Mutations in a minibinder against a VOC domain-containing protein

The target was a VOC domain-containing protein from Devosiaceae.

Target sequence: MYEINHIHLRSSTPRETAEWYVKAFGFELVRDWVRPFGDRFVRCRSAGGLMVNISGPRTGEVLAPATTDTYLGLEHFGITVDKLEPEIARLQELGARLVSEPTAADTGIRICFLIVPGDVRIELMEVIDA

Starting binder sequence: SKEERRILAIAAKLIELAKDPGNKEEIRKIFEGLTQKQQDLVTIELVKQAQASTDPELKEAVKAALMAAGVIKDEEEWAELFQ

Predicted starting complex, target first:
């Protein structure tokens, strides 16, 4: 059996990015250190147990800036929330930017997309058990 | 560049020295004499060579060099470099 066991994010300010996820989604900050490559590395655990690593540039490394262009590869990841509208409002106050309005995705499923601090696209998903 | 060649030369020297456990102190002195930027770049180069190689003797020499230099202390810290 294969499982996704972590996601790795790059950030010019890894600790600030991690603290945003702690405040916004209740992530646990597990470790924050500078590796022998000179990069600041912050390890978090999501509320559901998925590990999320956030690292800055290594010494001498240049990270390309985030882009709004369409590209191949990982575009976003999703987070389940209880109610979309209150969470959108709360997350916008924390610095997230709504980039699509709530819409029906399937029977009993509503979604929207945000760009959050750290330049990640996140899908919020509300599952309605009616 | 001149800096890149210097980093490569230092990395090569540390690998060669690390083949003999008697060179631990010399490795430490060389590494400690580097600026922090050079230490980072040498460490990056050493790990890059270990990752690119299928030669277990090279991998062991790199690990020994990094231990002698004080960059890592044990197998757990060695493994963490590859995360």

All structures and binding outcomes below were computed, and none was checked by experiment.

The first step, L41N, was predicted to make recognition of the target far worse than in the starting design, which remained the template for further mutation. On the binder's third helix, L41 had rested against target T59. With asparagine there, the binder could not be placed reliably on the target. The shorter, polar side chain may have lost that nonpolar contact or supported the helix less well.

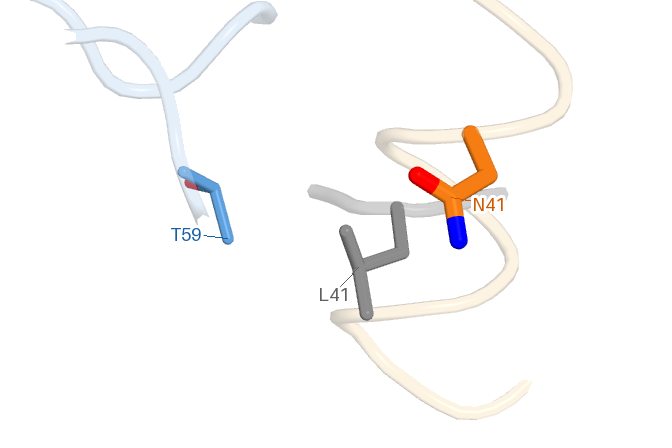
L41N beside target T59, with the old side chain in gray, the new one in orange and the target in blue. In every panel, a dashed line is a polar contact in that particular model; the text counts only contacts that most of the models share.

Carrying D40M, the binder was expected to bind far worse than the template. D40, also on the third helix, had lain against target F37 and T59 and formed a hydrogen bond with T59. The variant had no dependable binding mode. Methionine is a poor hydrogen-bond partner, so the loss of that polar link was a plausible cause.

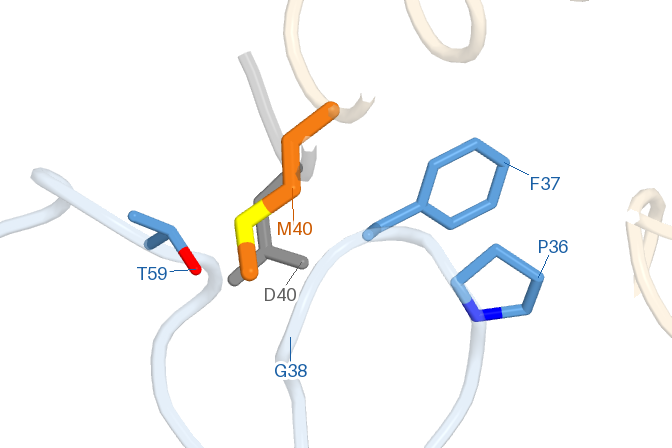
D40M with target P36, F37, G38 and T59.

I44L was predicted to impair binding. On the third helix, leucine kept the isoleucine's contact with target F37 and also reached target R58. Binder E80 gained a backbone hydrogen bond to target R35 and binder Q83 met target F41, but binder T43 lost touch with F37. The fit around that aromatic ring may have mattered more than the added contacts.

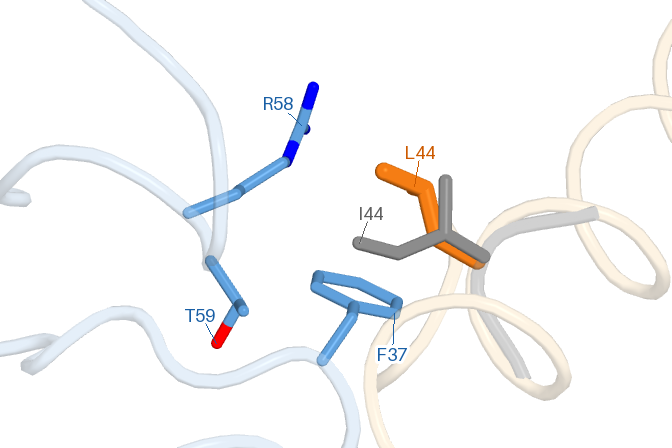
I44L with target F37, R58 and T59.

With L81D, the design ranked far below the template in predicted binding. L81, on the fifth helix, had covered P36 and F37 in a target loop, and no convincing complex emerged once it was replaced. A carboxylate is costly to bury against proline and phenylalanine, which offer no compensating charge, and aspartate also lacks leucine's reach.

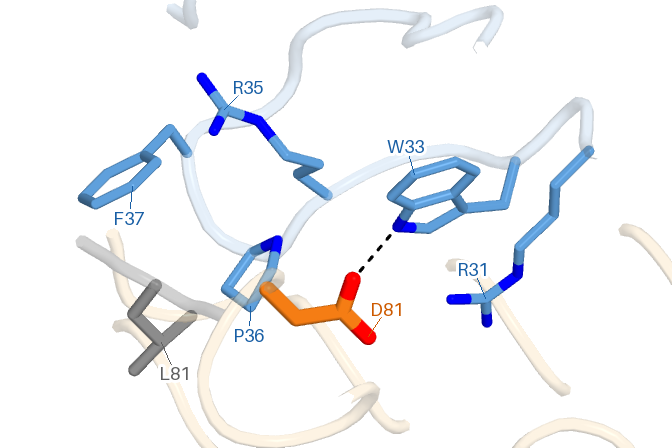
L81D with target R31, W33, R35, P36 and F37.

Once Q83W was made, predicted recognition of the target improved, and this variant became the template. At the binder's C-terminus, glutamine had formed a hydrogen bond with target R43 and a backbone hydrogen bond with target R35. Tryptophan kept the backbone bond and exchanged the other for packing against target F41 and R43, while binder E80 gained a backbone hydrogen bond to R35. The broad indole ring presumably suited this strand surface, since it can lie against both phenylalanine and the flat end of arginine.

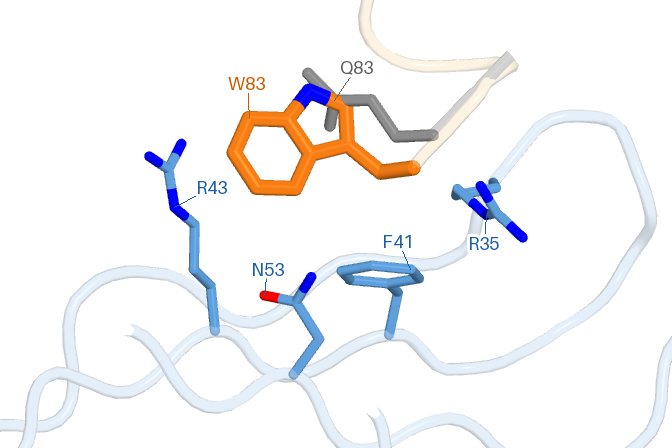
Q83W with target R35, F41, R43 and N53.

Carrying V47F, the binder was modelled as binding worse than the new template. This third-helix position touched target F37 with either side chain, so the ring found no new partner, and binder W83 lost its backbone hydrogen bond to target R35. On this template, the extra bulk may have shifted the way the binder sat.

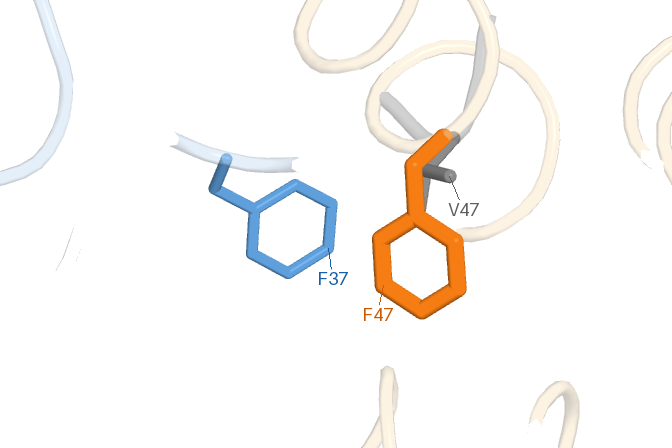
V47F with target F37.

D40H was predicted to improve binding, and it joined Q83W in the template. Histidine preserved the aspartate's contacts with target F37 and T59, including the hydrogen bond to T59, and added one with target G38. Binder I44 also reached target R58. Unlike methionine, histidine combines good hydrogen bonding with a flat ring, which may have let it hold T59 while settling close to the glycine in that loop.

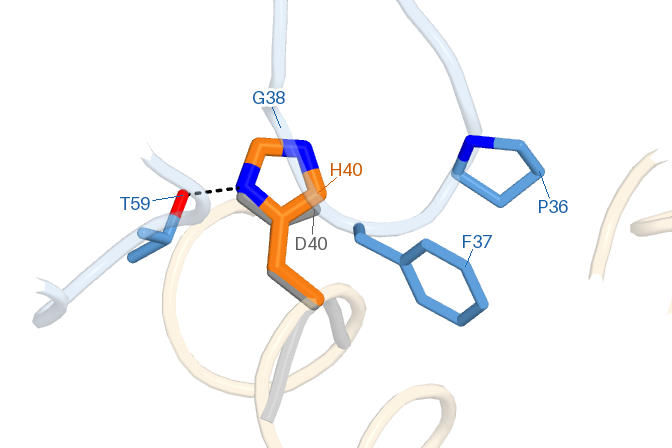
D40H with target P36, F37, G38 and T59.

With T54N, the design stood about level with the template in computed binding, and the mutation was not kept. Neither residue at this binder loop position made lasting contact with the target, consistent with a harmless exchange of small polar side chains. A contact between binder L41 and target T59, no longer steady in the template, reappeared without evident benefit.

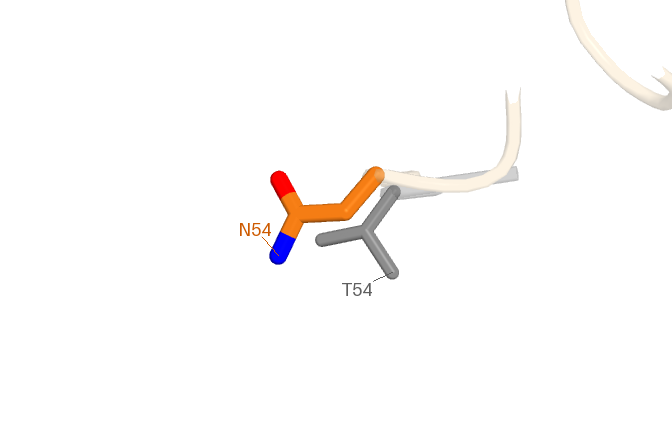
T54N, with no target residue close enough to be drawn.

When V47F was made again, now alongside H40 and W83, predicted recognition was essentially unaltered and the template stayed the same. Phenylalanine again met target F37, and binder L41 touched target T59, but this time binder W83 did not lose its backbone bond. The two templates differed only by D40H, suggesting that histidine helped the interface tolerate the larger residue.

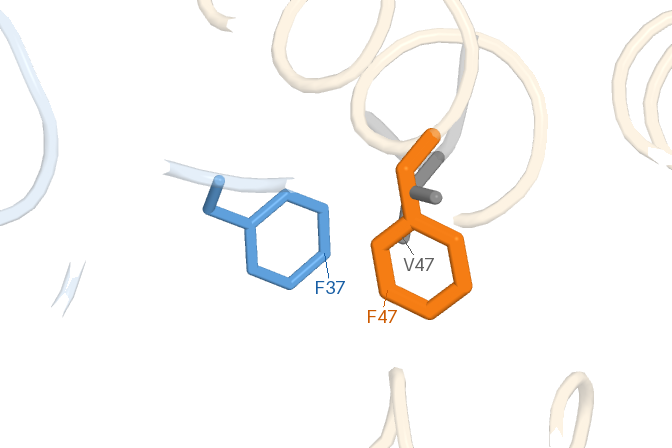
V47F beside target F37.

Carrying R6E, the binder was expected to bind much like the template, which was retained. The mutation reversed a charge on the first helix, where neither side chain engaged the target consistently. Binder L41 again picked up target T59, with no apparent effect on the outcome.

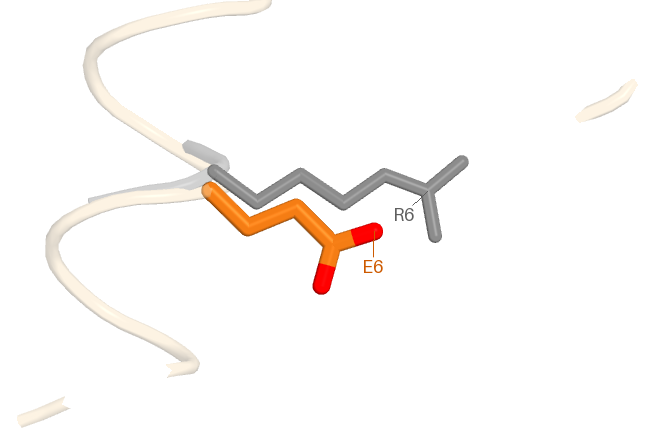
R6E, with no target residue near enough to show.

I10T made little difference to modelled binding and was not carried forward. This first-helix position had no persistent target contact before or after the mutation. Whatever the smaller, more polar threonine did within the binder, it did not appear to reach the interface.

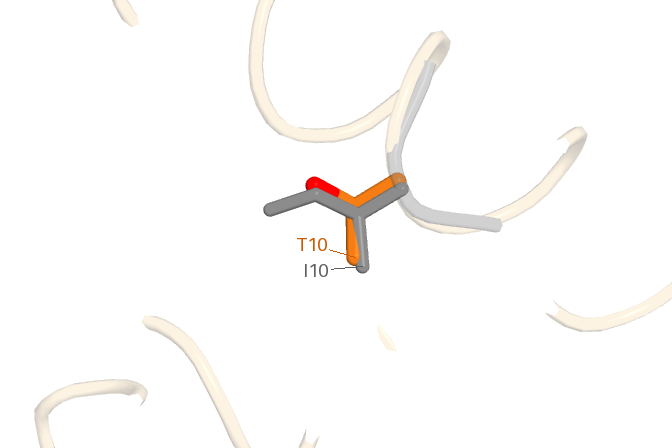
I10T, with no target residue within drawing range.

With V71Y, the design was expected to fall far below the template as a binder. From a binder loop, V71 had leaned on target P36, whereas the tyrosine variant had no trustworthy position on the target. The space beside the proline may have been too tight for a large phenolic ring.

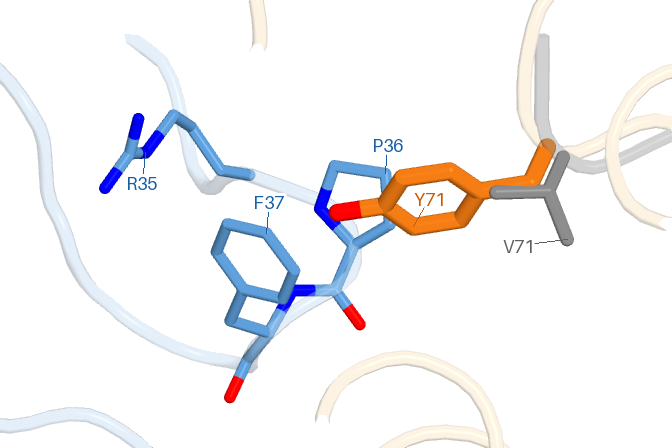
V71Y laid onto the earlier design's pose, with target R35, P36 and F37.

Once E80P was made, predicted recognition deteriorated sharply. E80, on the fifth helix, had formed a salt bridge with target R31 and a backbone hydrogen bond with target R35. The variant gave no reliable complex. Proline removed the charge and could also have distorted the helix next to binder L81, and this step could not separate those effects.

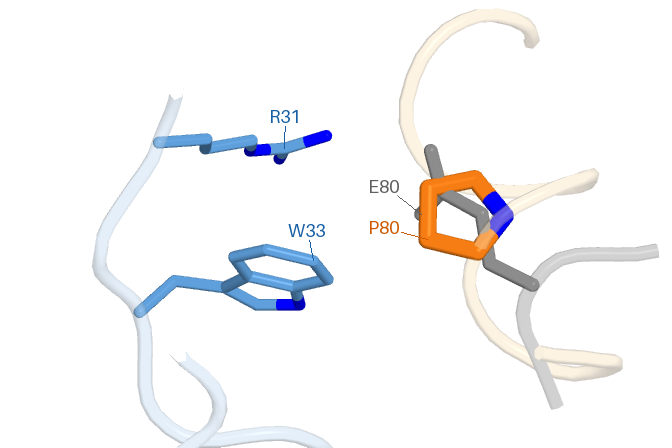
E80P with target R31 and W33.

Carrying T43N, the binder was predicted to bind about as well as the template, so threonine stayed. On the third helix, asparagine maintained the contacts with target P36 and F37 and added a hydrogen bond to the P36 backbone. That bond may only have repaid the cost of taking the amide out of water.

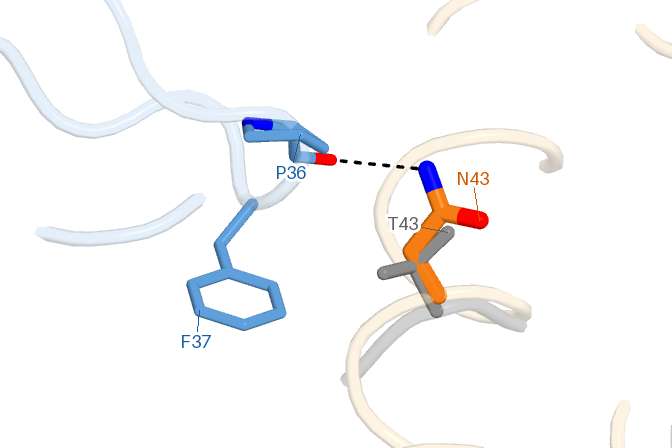
T43N with target P36 and F37.

V47M left predicted binding about the same and was not adopted. Methionine lay against target F37 as valine had, with no contacts gained or lost elsewhere. Together with the phenylalanine steps, this suggested that valine already supplied the useful nonpolar contact at this position.

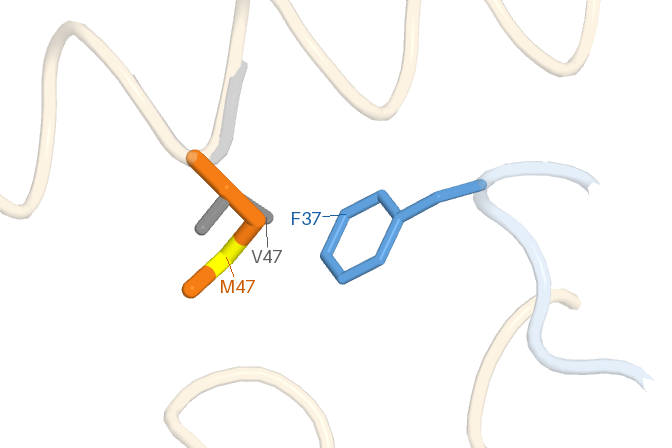
V47M with target F37.

With T43H, the design ranked far beneath the template in computed binding. Threonine had fitted against target P36 and F37, but with histidine no binding arrangement could be assigned with confidence. Because polar asparagine had been tolerated here, the size and rigidity of the ring seemed a likelier cause than its polarity.

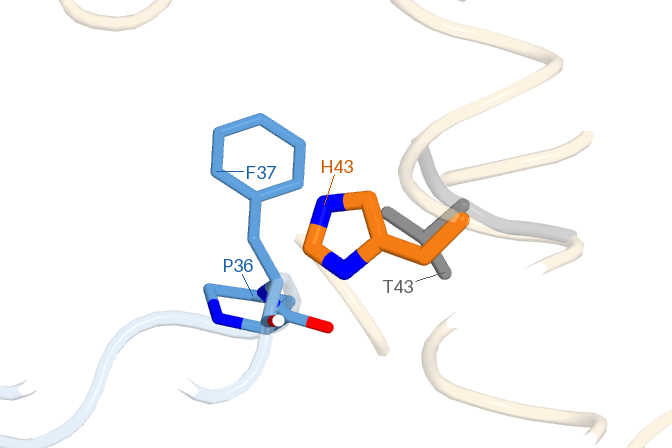
T43H laid onto the earlier design's pose, with target P36 and F37.

When L81I was made, recognition of the target was predicted to decline steeply. Isoleucine still touched target P36 and F37, although binder I44 lost its contact with target R58. These small changes did not explain so large a drop. Isoleucine branches closer to the backbone, which may have altered the fit or strained the fifth helix. Taken with L81D, the result pointed to a need for leucine's particular shape.

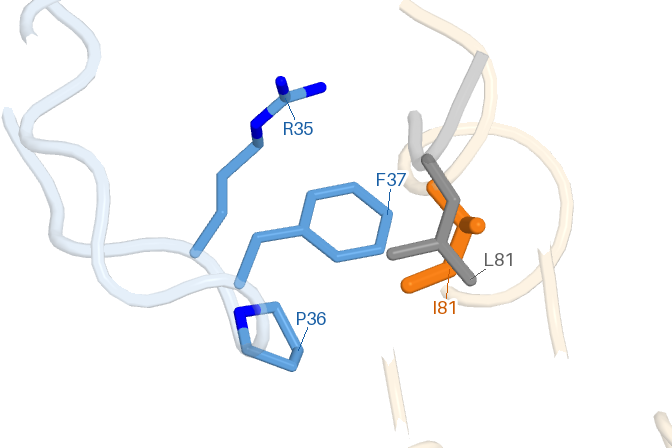
L81I with target R35, P36 and F37.

The best design overall was D40H+Q83W, predicted to bind far better than the starting design. Each mutation had improved the prediction in its own step. The interface was modelled with confidence, and in the final complex binder W83 lay against target W33 as well as F41 and R43.

Final binder sequence: SKEERRILAIAAKLIELAKDPGNKEEIRKIFEGLTQKQQHLVTIELVKQAQASTDPELKEAVKAALMAAGVIKDEEEWAELFW

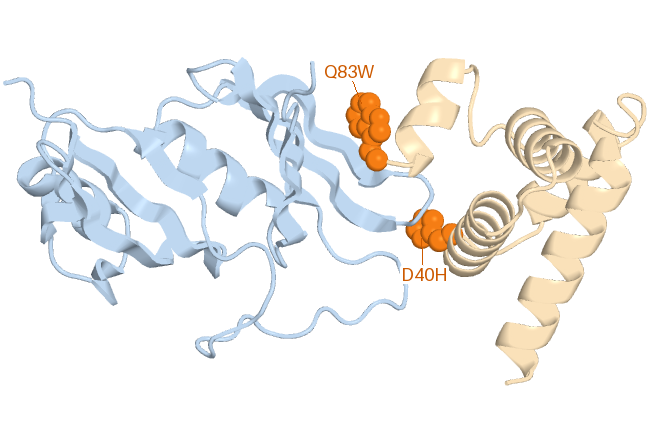
The whole final complex, with the target in pale blue, the binder in pale orange and the side chains of D40H+Q83W as orange spheres.

The predictions favored a binder that fitted closely around target P36 and F37, using binder T43, I44 and V47 from the third helix, V71 from a loop and L81 from the fifth helix. Shape appeared to matter as much as nonpolar character, with isoleucine preferred at 44, leucine at 81 and compact valine at 71. Position 43 accepted a small polar residue, either threonine or asparagine. Position 47 tolerated larger nonpolar residues once H40 was present, but gained nothing from them.

Around that center, the predictions favored rings that added packing while preserving a hydrogen bond: histidine at binder position 40, against target F37, G38 and T59, and tryptophan at 83, over target W33, F41 and R43 with its backbone bond to R35. They also favored keeping binder E80 opposite target R31 and R35, and keeping binder L41, although its contact with T59 came and went. The substitutions tried at binder positions 6, 10 and 54 were neutral. The changes to avoid, on these predictions, were bulky rings at 43 or 71, methionine at 40, asparagine at 41, proline at 80, aspartate at 81, and seemingly conservative exchanges between leucine and isoleucine at 44 or 81.